Nanobody mutations on the helical face of an anti-sigma factor

The nanobody covers a largely helical surface of an anti-sigma factor from Actinomycetota. One stretch is rich in acidic side chains, interrupted by an arginine, a leucine and a phenylalanine, while its neighbour is mostly hydrophobic. All structures and binding effects here come from computation, not measurement, and may be mistaken.

Target sequence: MDEVKLTLPATPDFIRLARLTASGLASRMGFTVDEVEDLRLAIDELCFALTGNPPPSGTVELRYQLDGGALVIEGVGHFNGKASLPLTLTDLSERILDALVDEHELLADSGEPRFRLLKNRHTTA

Starting nanobody: DVQLVESGGGLVQPGGSLRLSCAASGFTSSLRVMGWFRQAPGKEREFIGAIILSRGTPFYAVSVKGRFTISRDNSKNTLYLQMNSLRPEDTAVYYCAAGDILPGFRPEFFDYWGQGTLVTVSS

Computed backbone of the complex, before any changes:
């Protein structure tokens, strides 16, 4: 099982590397062009849910696990401030993620906020 | 750059129908999402619906689900909004928008906007 780890500043320019990395790994794993695009949009939804706009100062730590026909992506925010707003996905964001990936989760506990997504490669018959 | 041009707005009676069009031109290959917004006087822009271009399946705001339909003509780079069962509260300027990365289809993330087309629902 292969794993890639990234730690990025929580700025929009550097957060874009999260989707580029996902795209590259998914392409290497044989995901279709449409599945790679789904992953790009899903990771952007979850990264935005994690950081908000404007993002707080700090870093986002990402882990990409390649497990057979599945790509699992986890993100953790290490931010230098307290978020005053609860981290939740809007109903629309939930619908978007449900359409793009097989599993997703956003956790806004008393600790550091984090997300997880999973997408299976759907090989054509 | 991308240019978006809306058409099809006008005056219609309650219960009526209207179809809006949005023609896209320029570097459209960079687009990932296209959608519709509206803005009534004194209100913020409201999301109506959008298409993630790689999937072709549209997403709708709850306020218009079942009444409005988004479709796309791939051969013409044109996005449509079919509006049925129109109500006075649907009166607004309707905007076509497009962009790359659009978490939650928030308006601040759309890179390209049309000039808008006015829809008035009144007897």
């Amino acid at each position: 099982m292969d794993e890639v780890k990234l730690t990025l500043p929580a700025t929009p320019d550097f957060i874009r590397l999260a989707r580029l990395t996902a795209s590259g790994l998914a392409s290497r794993m044989g995901f279709t062009v449409d599945e790679v695009e789904d992953l790009r949009l899903a990771i952007d939804e979850l990264c935005f849910a994690l950081t908000g706009n404007p993002p707080p100062s700090g870093t986002v730590e990402l882990r990409y696990q390649l497990d057979g026909g599945a790509l699992v992506i986890e993100g953790v925010g290490h931010f230098n401030g307290k978020a005053s707003l609860p981290l939740t996905l809007t109903d629309l964001s939930e619908r978007i993620l449900d359409a793009l990936v097989d599993e997703h989760e956003l956790l806004a506990d008393s600790g550091e906020p984090r997300f997880r997504l999973l997408k299976n490669r759907h090989t054509t018959a | 750059d991308v240019q978006l041009v809306e058409s099809g707005g006008g005056l219609v009676q309650p219960g009526g129908s209207l179809r809006l069009s949005c023609a896209a031109s320029g570097f459209t290959s960079s687009l990932r999402v296209m959608g519709w917004f509206r803005q009534a006087p004194g209100k913020e822009r409201e999301f109506i619906g959008a298409i993630i271009l790689s999937r072709g399946t549209p997403f709708y705001a709850v306020s218009v689900k079942g009444r409005f339909t988004i479709s796309r003509d791939n051969s013409k780079n044109t996005l449509y909004l079919q509006m049925n069962s129109l109500r006075p509260e649907d009166t607004a300027v309707y905007y076509c928008a497009a962009g790359d990365i659009l978490p939650g289809f928030r308006p601040e993330f759309f890179d390209y906007w049309g000039q808008g087309t006015l829809v008035t629902v009144s007897s």

Numbering runs sequentially along each chain, with no antibody scheme. At the start, CDR1 meets target E37, CDR2 reaches from target D38 to L100, and CDR3 lies across target D44, E45, F48, L92 and I96. Mutations are always in the nanobody, and target residues are identified as such. Each mutant is built from and compared with the reference, the best design so far.

1. Problem: What does P58->T + L102->P do to the starting design? Solution: The mutant scores above it and becomes the reference. Position 58 in CDR2 has no lasting contact either way, and position 102 in CDR3 only grazes target E45. Elsewhere, R55 gains packing against target D34 and D38, and I101 against target L41. Proline may shape the loop favorably, but the two mutations cannot be separated here.

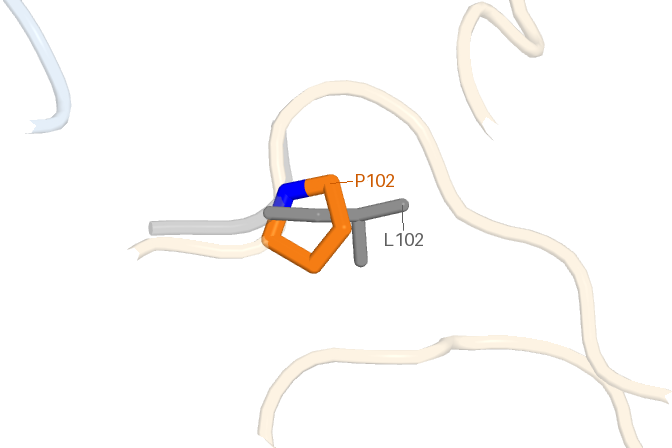
L102->P, with the old side chain gray and the new one orange; target residues, blue in close-ups, are too distant to be drawn here. Throughout, dashed lines are the polar contacts of just the one model drawn; the text follows the consensus of the predictions, so the two can differ.

2. Problem: How does T57->S + F105->N fare? Solution: It scores far below the reference, and no reliable binding pose emerges. T57 in CDR2 only brushes target A99, whereas F105 in CDR3 rests on target L92 and I96. A polar asparagine probably suits that hydrophobic patch poorly, though the serine may contribute.

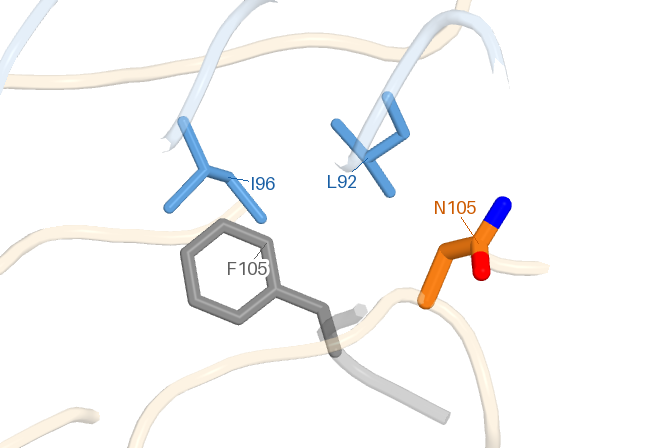
F105->N, laid onto the earlier pose, with target L92 and I96.

3. Problem: What follows from D100->A + G104->A, both in CDR3? Solution: The pair is predicted to be harmful. D100 loses its salt bridge to target R19, and F109 loses contact with target N53. Position 104 keeps its backbone hydrogen bond to target E45, so the missing charge is the likelier cause.

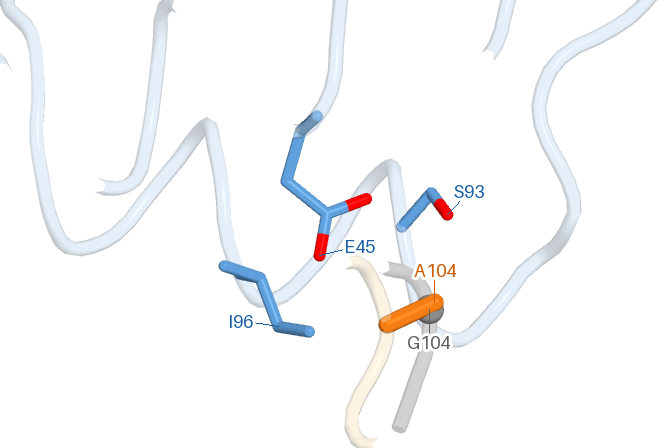
G104->A with target E45, S93 and I96.

4. Problem: And G104->A + R106->L? Solution: This mutant scores about level with the reference, which stays. The backbone bond to target E45 survives, and leucine lies against target F48 as arginine does, suggesting that this contact needs no charge. The tolerance of alanine here also points toward D100->A as the trouble in mutant 3.

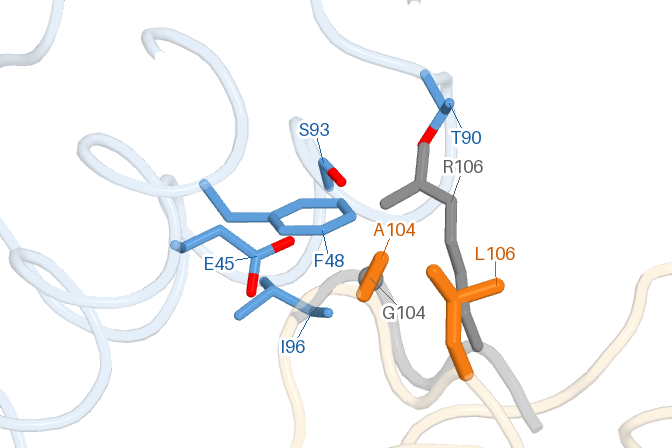
G104->A + R106->L with target E45, F48, T90, S93 and I96.

5. Problem: Does R32->H + P103->F help or hurt? Solution: It is expected to hurt. In CDR1, histidine trades a salt bridge with target E37 for hydrogen bonds to target E37 and R40. In CDR3, P103 touches target F48, and phenylalanine adds target D44 and E45, but I101 leaves target L41. The added contacts may not repay the loss of proline's rigidity or of the salt bridge.

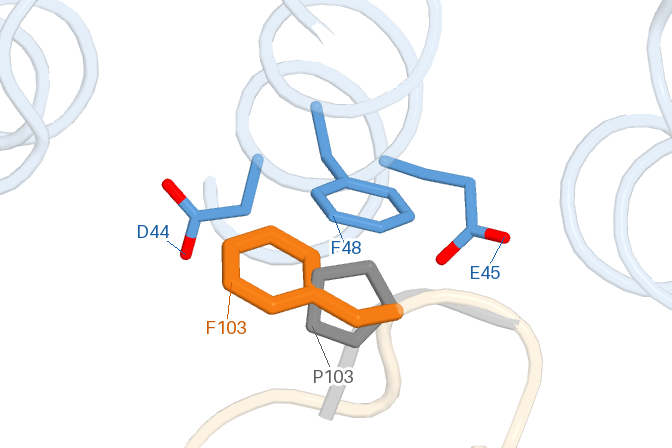
P103->F with target D44, E45 and F48.

6. Problem: What happens when CDR3 takes D100->W + R106->F + F109->E? Solution: The combination is predicted to be very harmful, leaving no dependable pose. It removes the aspartate that pairs with target R19 and alters two residues that lie on target F48. Glutamate at 109 seems a poor partner for that aromatic ring, but no single mutation can be blamed.

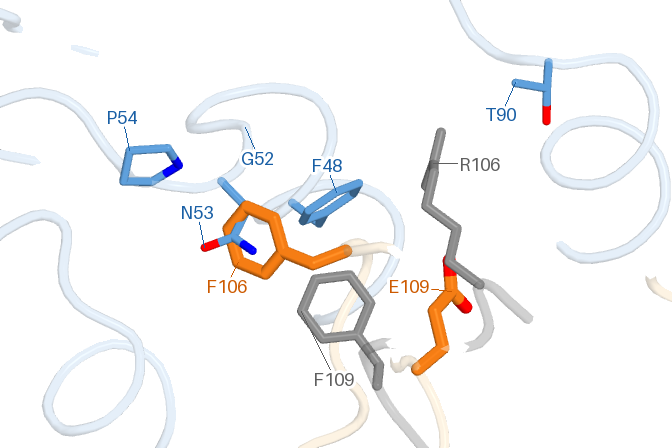
R106->F + F109->E, laid onto the earlier pose, with target residues including F48 and N53.

7. Problem: Where does R32->K + V33->D + P103->Y land? Solution: It scores far below the reference, and its placement is uncertain. Lysine retains the charge that pairs with target E37, but V33, which skims target L41, becomes an acid near an already acidic helix. That charge, or a bulky tyrosine replacing the proline on target F48, could explain the fall.

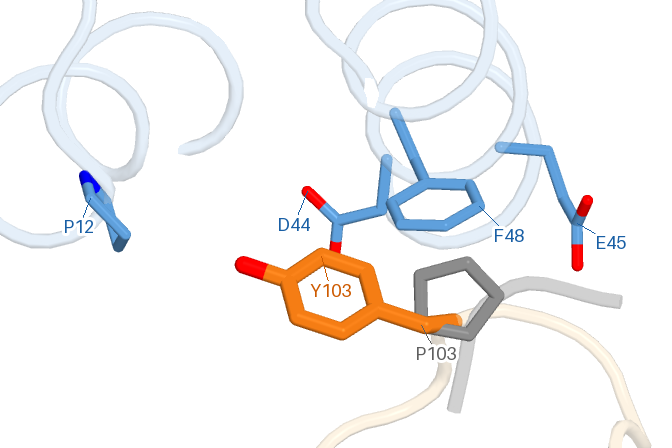
P103->Y with target P12, D44, E45 and F48.

8. Problem: What is the effect of S54->N + F59->M + I101->Y? Solution: It is predicted to be harmless but no improvement, so the reference stays. In CDR2, asparagine turns a marginal contact into hydrogen bonds with target D38 and the backbone of target D34. Methionine keeps target I96 and exchanges target A99 for R95. Tyrosine preserves isoleucine's packing and adds hydrogen bonds to target E37 and R40. Such bonds compete with water, which may be why they bring no net gain.

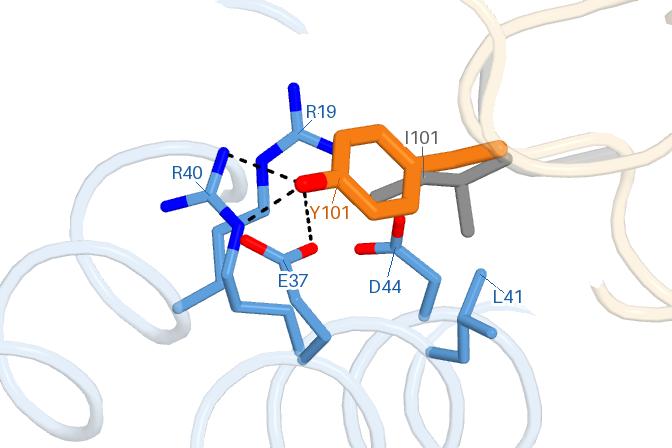
I101->Y with target R19, E37, R40, L41 and D44.

9. Problem: How does I101->V + G104->A + R106->L compare? Solution: It scores above the reference, and all three mutations carry forward. Only the valine distinguishes it from mutant 4, so valine earns the credit in this setting. Yet it gives up isoleucine's contacts with target R19, R40, L41 and D44, while positions 104 and 106 keep theirs. P102 now settles on target L41 and I52 leaves it, so a smaller side chain may let the loop seat differently.

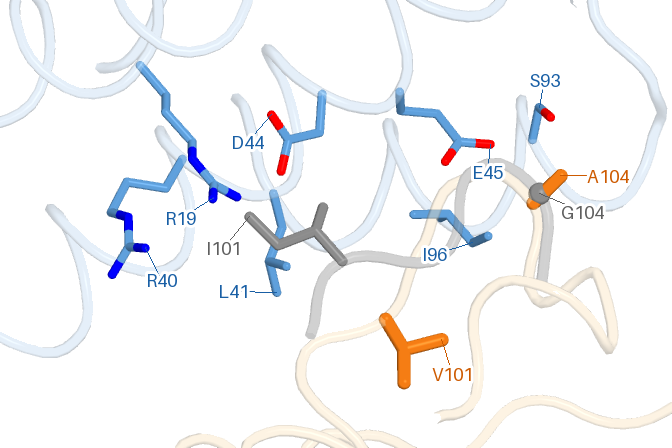
I101->V + G104->A with target residues including R19, R40, L41, D44 and E45.

10. Problem: What about R32->S + A104->Q + L106->R? Solution: The mutant scores about the same and is not kept. Serine replaces the salt bridge to target E37 with a hydrogen bond and removes a positive charge near target R40, effects that may cancel. Glutamine keeps the backbone bond to target E45 and reaches target F48, which position 106 still touches.

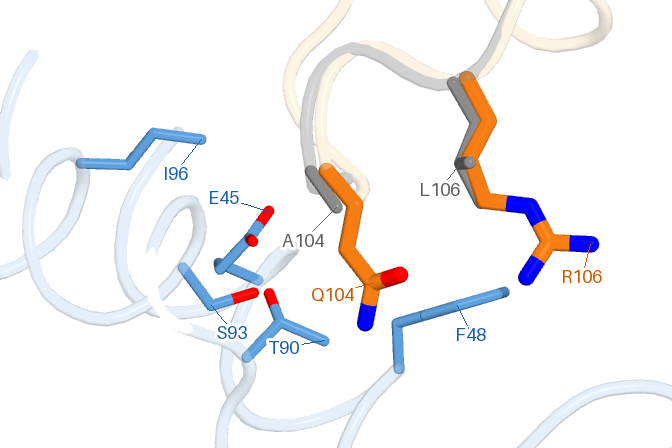
A104->Q + L106->R with target E45, F48, T90, S93 and I96.

11. Problem: What comes of I52->W + A104->T + F105->V? Solution: These mutations are expected to hurt greatly, and no convincing pose is found. Tryptophan adds bulk where I52 just reaches target L100, threonine branches beside the backbone that bonds to target E45, and valine offers target L92 and I96 less surface than phenylalanine. Any of these could spoil the fit.

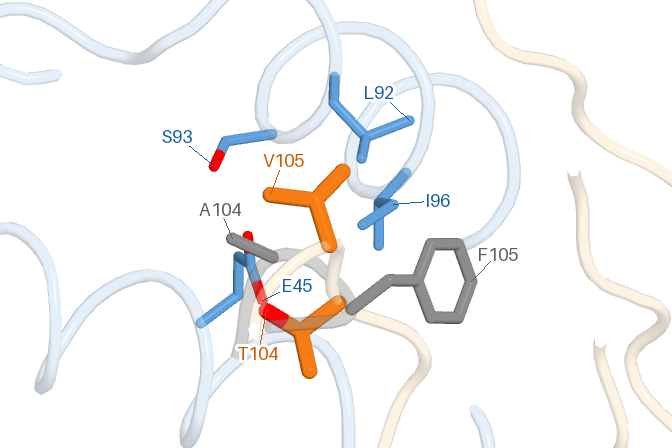
A104->T + F105->V, laid onto the earlier pose, with target E45, L92, S93 and I96.

12. Problem: Does P103->K + F105->W help or hurt? Solution: It is predicted to be strongly harmful. Lysine keeps proline's contact with target F48 but loses target D44, despite the opposite charges. Tryptophan still covers target L92 and I96, and some packing is gained elsewhere. The contacts do not explain so large a drop.

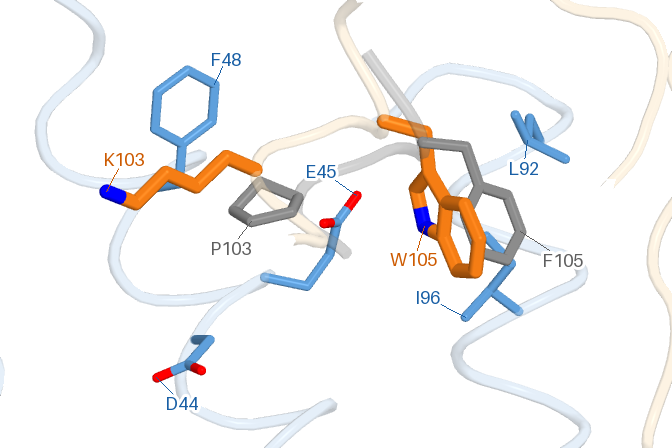
P103->K + F105->W with target D44, E45, F48, L92 and I96.

13. Problem: How do three tyrosines, R55->Y + F59->Y + D100->Y, perform? Solution: They score far below the reference, with no trustworthy pose. The charges behind two salt bridges disappear, R55 with target D38 and D100 with target R19, and a hydroxyl joins the ring lying on target R95, I96 and A99. Their separate costs are unknown.

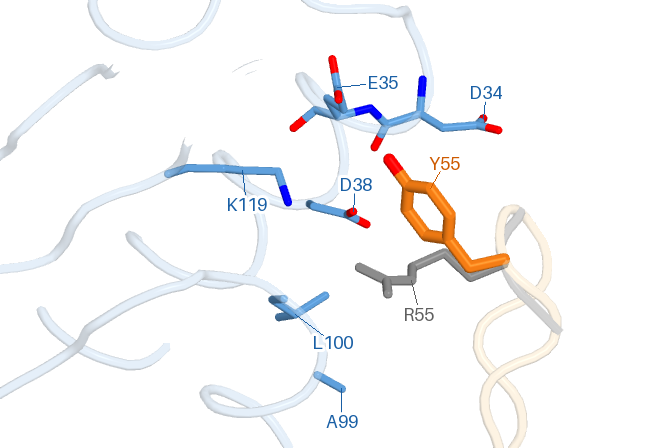
R55->Y, laid onto the earlier pose, with target residues including D38, A99 and K119.

14. Problem: What does P102->L + A104->G + F105->L do? Solution: This set is expected to hurt. Position 102 loses its packing on target L41, and D100 its salt bridge to target R19. Glycine retains the bond to target E45, and leucine at 105 still meets target L92 and I96.

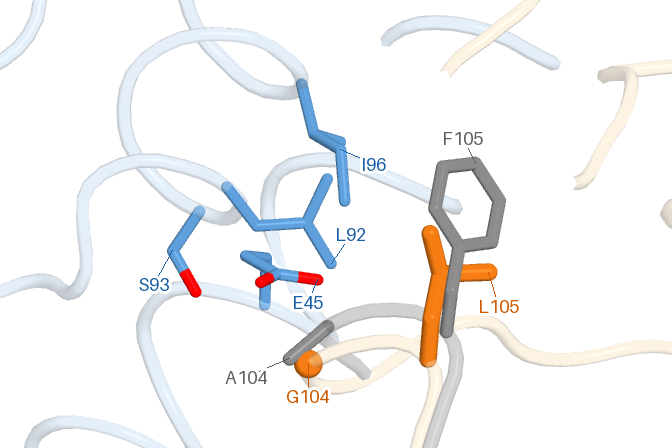
A104->G + F105->L with target E45, L92, S93 and I96.

15. Problem: And P102->L + A104->G alone? Solution: This also scores below the reference, with the same losses at target L41 and R19. The previous decline therefore does not require F105->L. Since glycine keeps the backbone bond to target E45, removing proline is the likelier cause, in keeping with mutant 1.

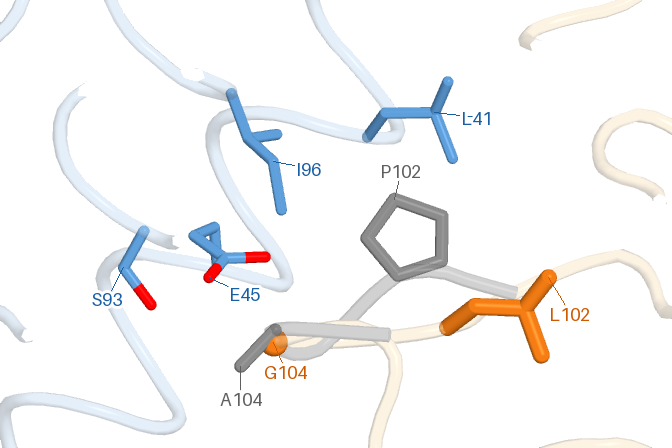
P102->L + A104->G with target L41, E45, S93 and I96.

16. Problem: Where does R55->I + A104->G land? Solution: It is predicted to be helpful and becomes the reference. Arginine pairs with target D38 and bonds to the backbone of target A99, but sits near the positive target K119. Isoleucine simply packs against target A99, while S54 engages target D34 and D38, and I52 meets target L100. Glycine keeps its bond to target E45, and D100 pairs with target R40 in place of R19. Relief of repulsion and better CDR2 packing plausibly explain the gain, although I55 is not tested alone.

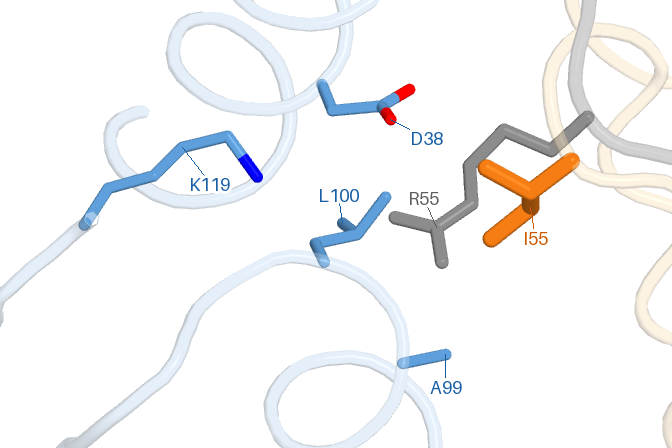
R55->I with target D38, A99, L100 and K119.

17. Problem: What results from F59->S + D100->N? Solution: The mutant scores below the reference and is dropped. F59 spans target L92, R95, I96 and A99, whereas serine reaches only target L92. Asparagine loses the salt bridge to target R40. The pose shifts, bringing some new contacts but undoing those just gained by I52 and S54. Either mutation could be responsible.

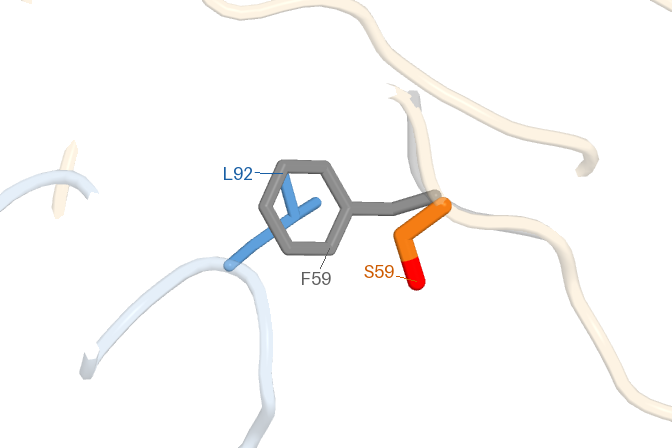
F59->S with target L92, the old binder laid onto the new pose.

The best design is mutant 16, which scores far above the start and has a confidently predicted interface. It carries R55->I + P58->T + I101->V + L102->P + R106->L.

Final nanobody: DVQLVESGGGLVQPGGSLRLSCAASGFTSSLRVMGWFRQAPGKEREFIGAIILSIGTTFYAVSVKGRFTISRDNSKNTLYLQMNSLRPEDTAVYYCAAGDVPPGFLPEFFDYWGQGTLVTVSS

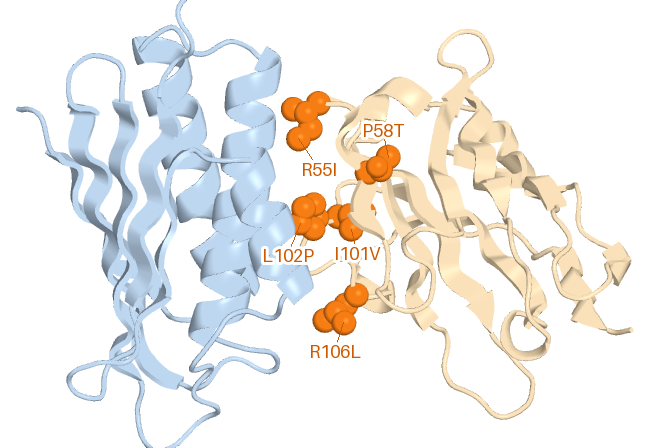
The final complex, with the target pale blue, the nanobody pale orange and the side chains that differ from the start as orange spheres.

What, then, does this target want? The predictions favor hydrophobic cover for target L92, I96, A99 and L100, supplied by framework F47, by I52, I55 and F59 in CDR2, and by F105 in CDR3. They also favor a small valine at 101, prolines at 102 and 103 against target L41, D44 and F48, and F109 on target F48 alongside leucine or arginine at 106.

Around this core, the preferred models pair D100 with a target arginine, R32 with target E37 and S54 with target D38. Backbone hydrogen bonds join Y60 to target R95 and position 104 to target E45, the latter with glycine, alanine or glutamine.

The predictions disfavor mutants that remove the acid at 100, replace either proline, put polar, much smaller or larger side chains at 105, shrink 59 to serine, or add acids at 33 or 109. These warnings come from combined mutations, so each is tentative. Extra contacts alone do not ensure better predicted binding on this surface.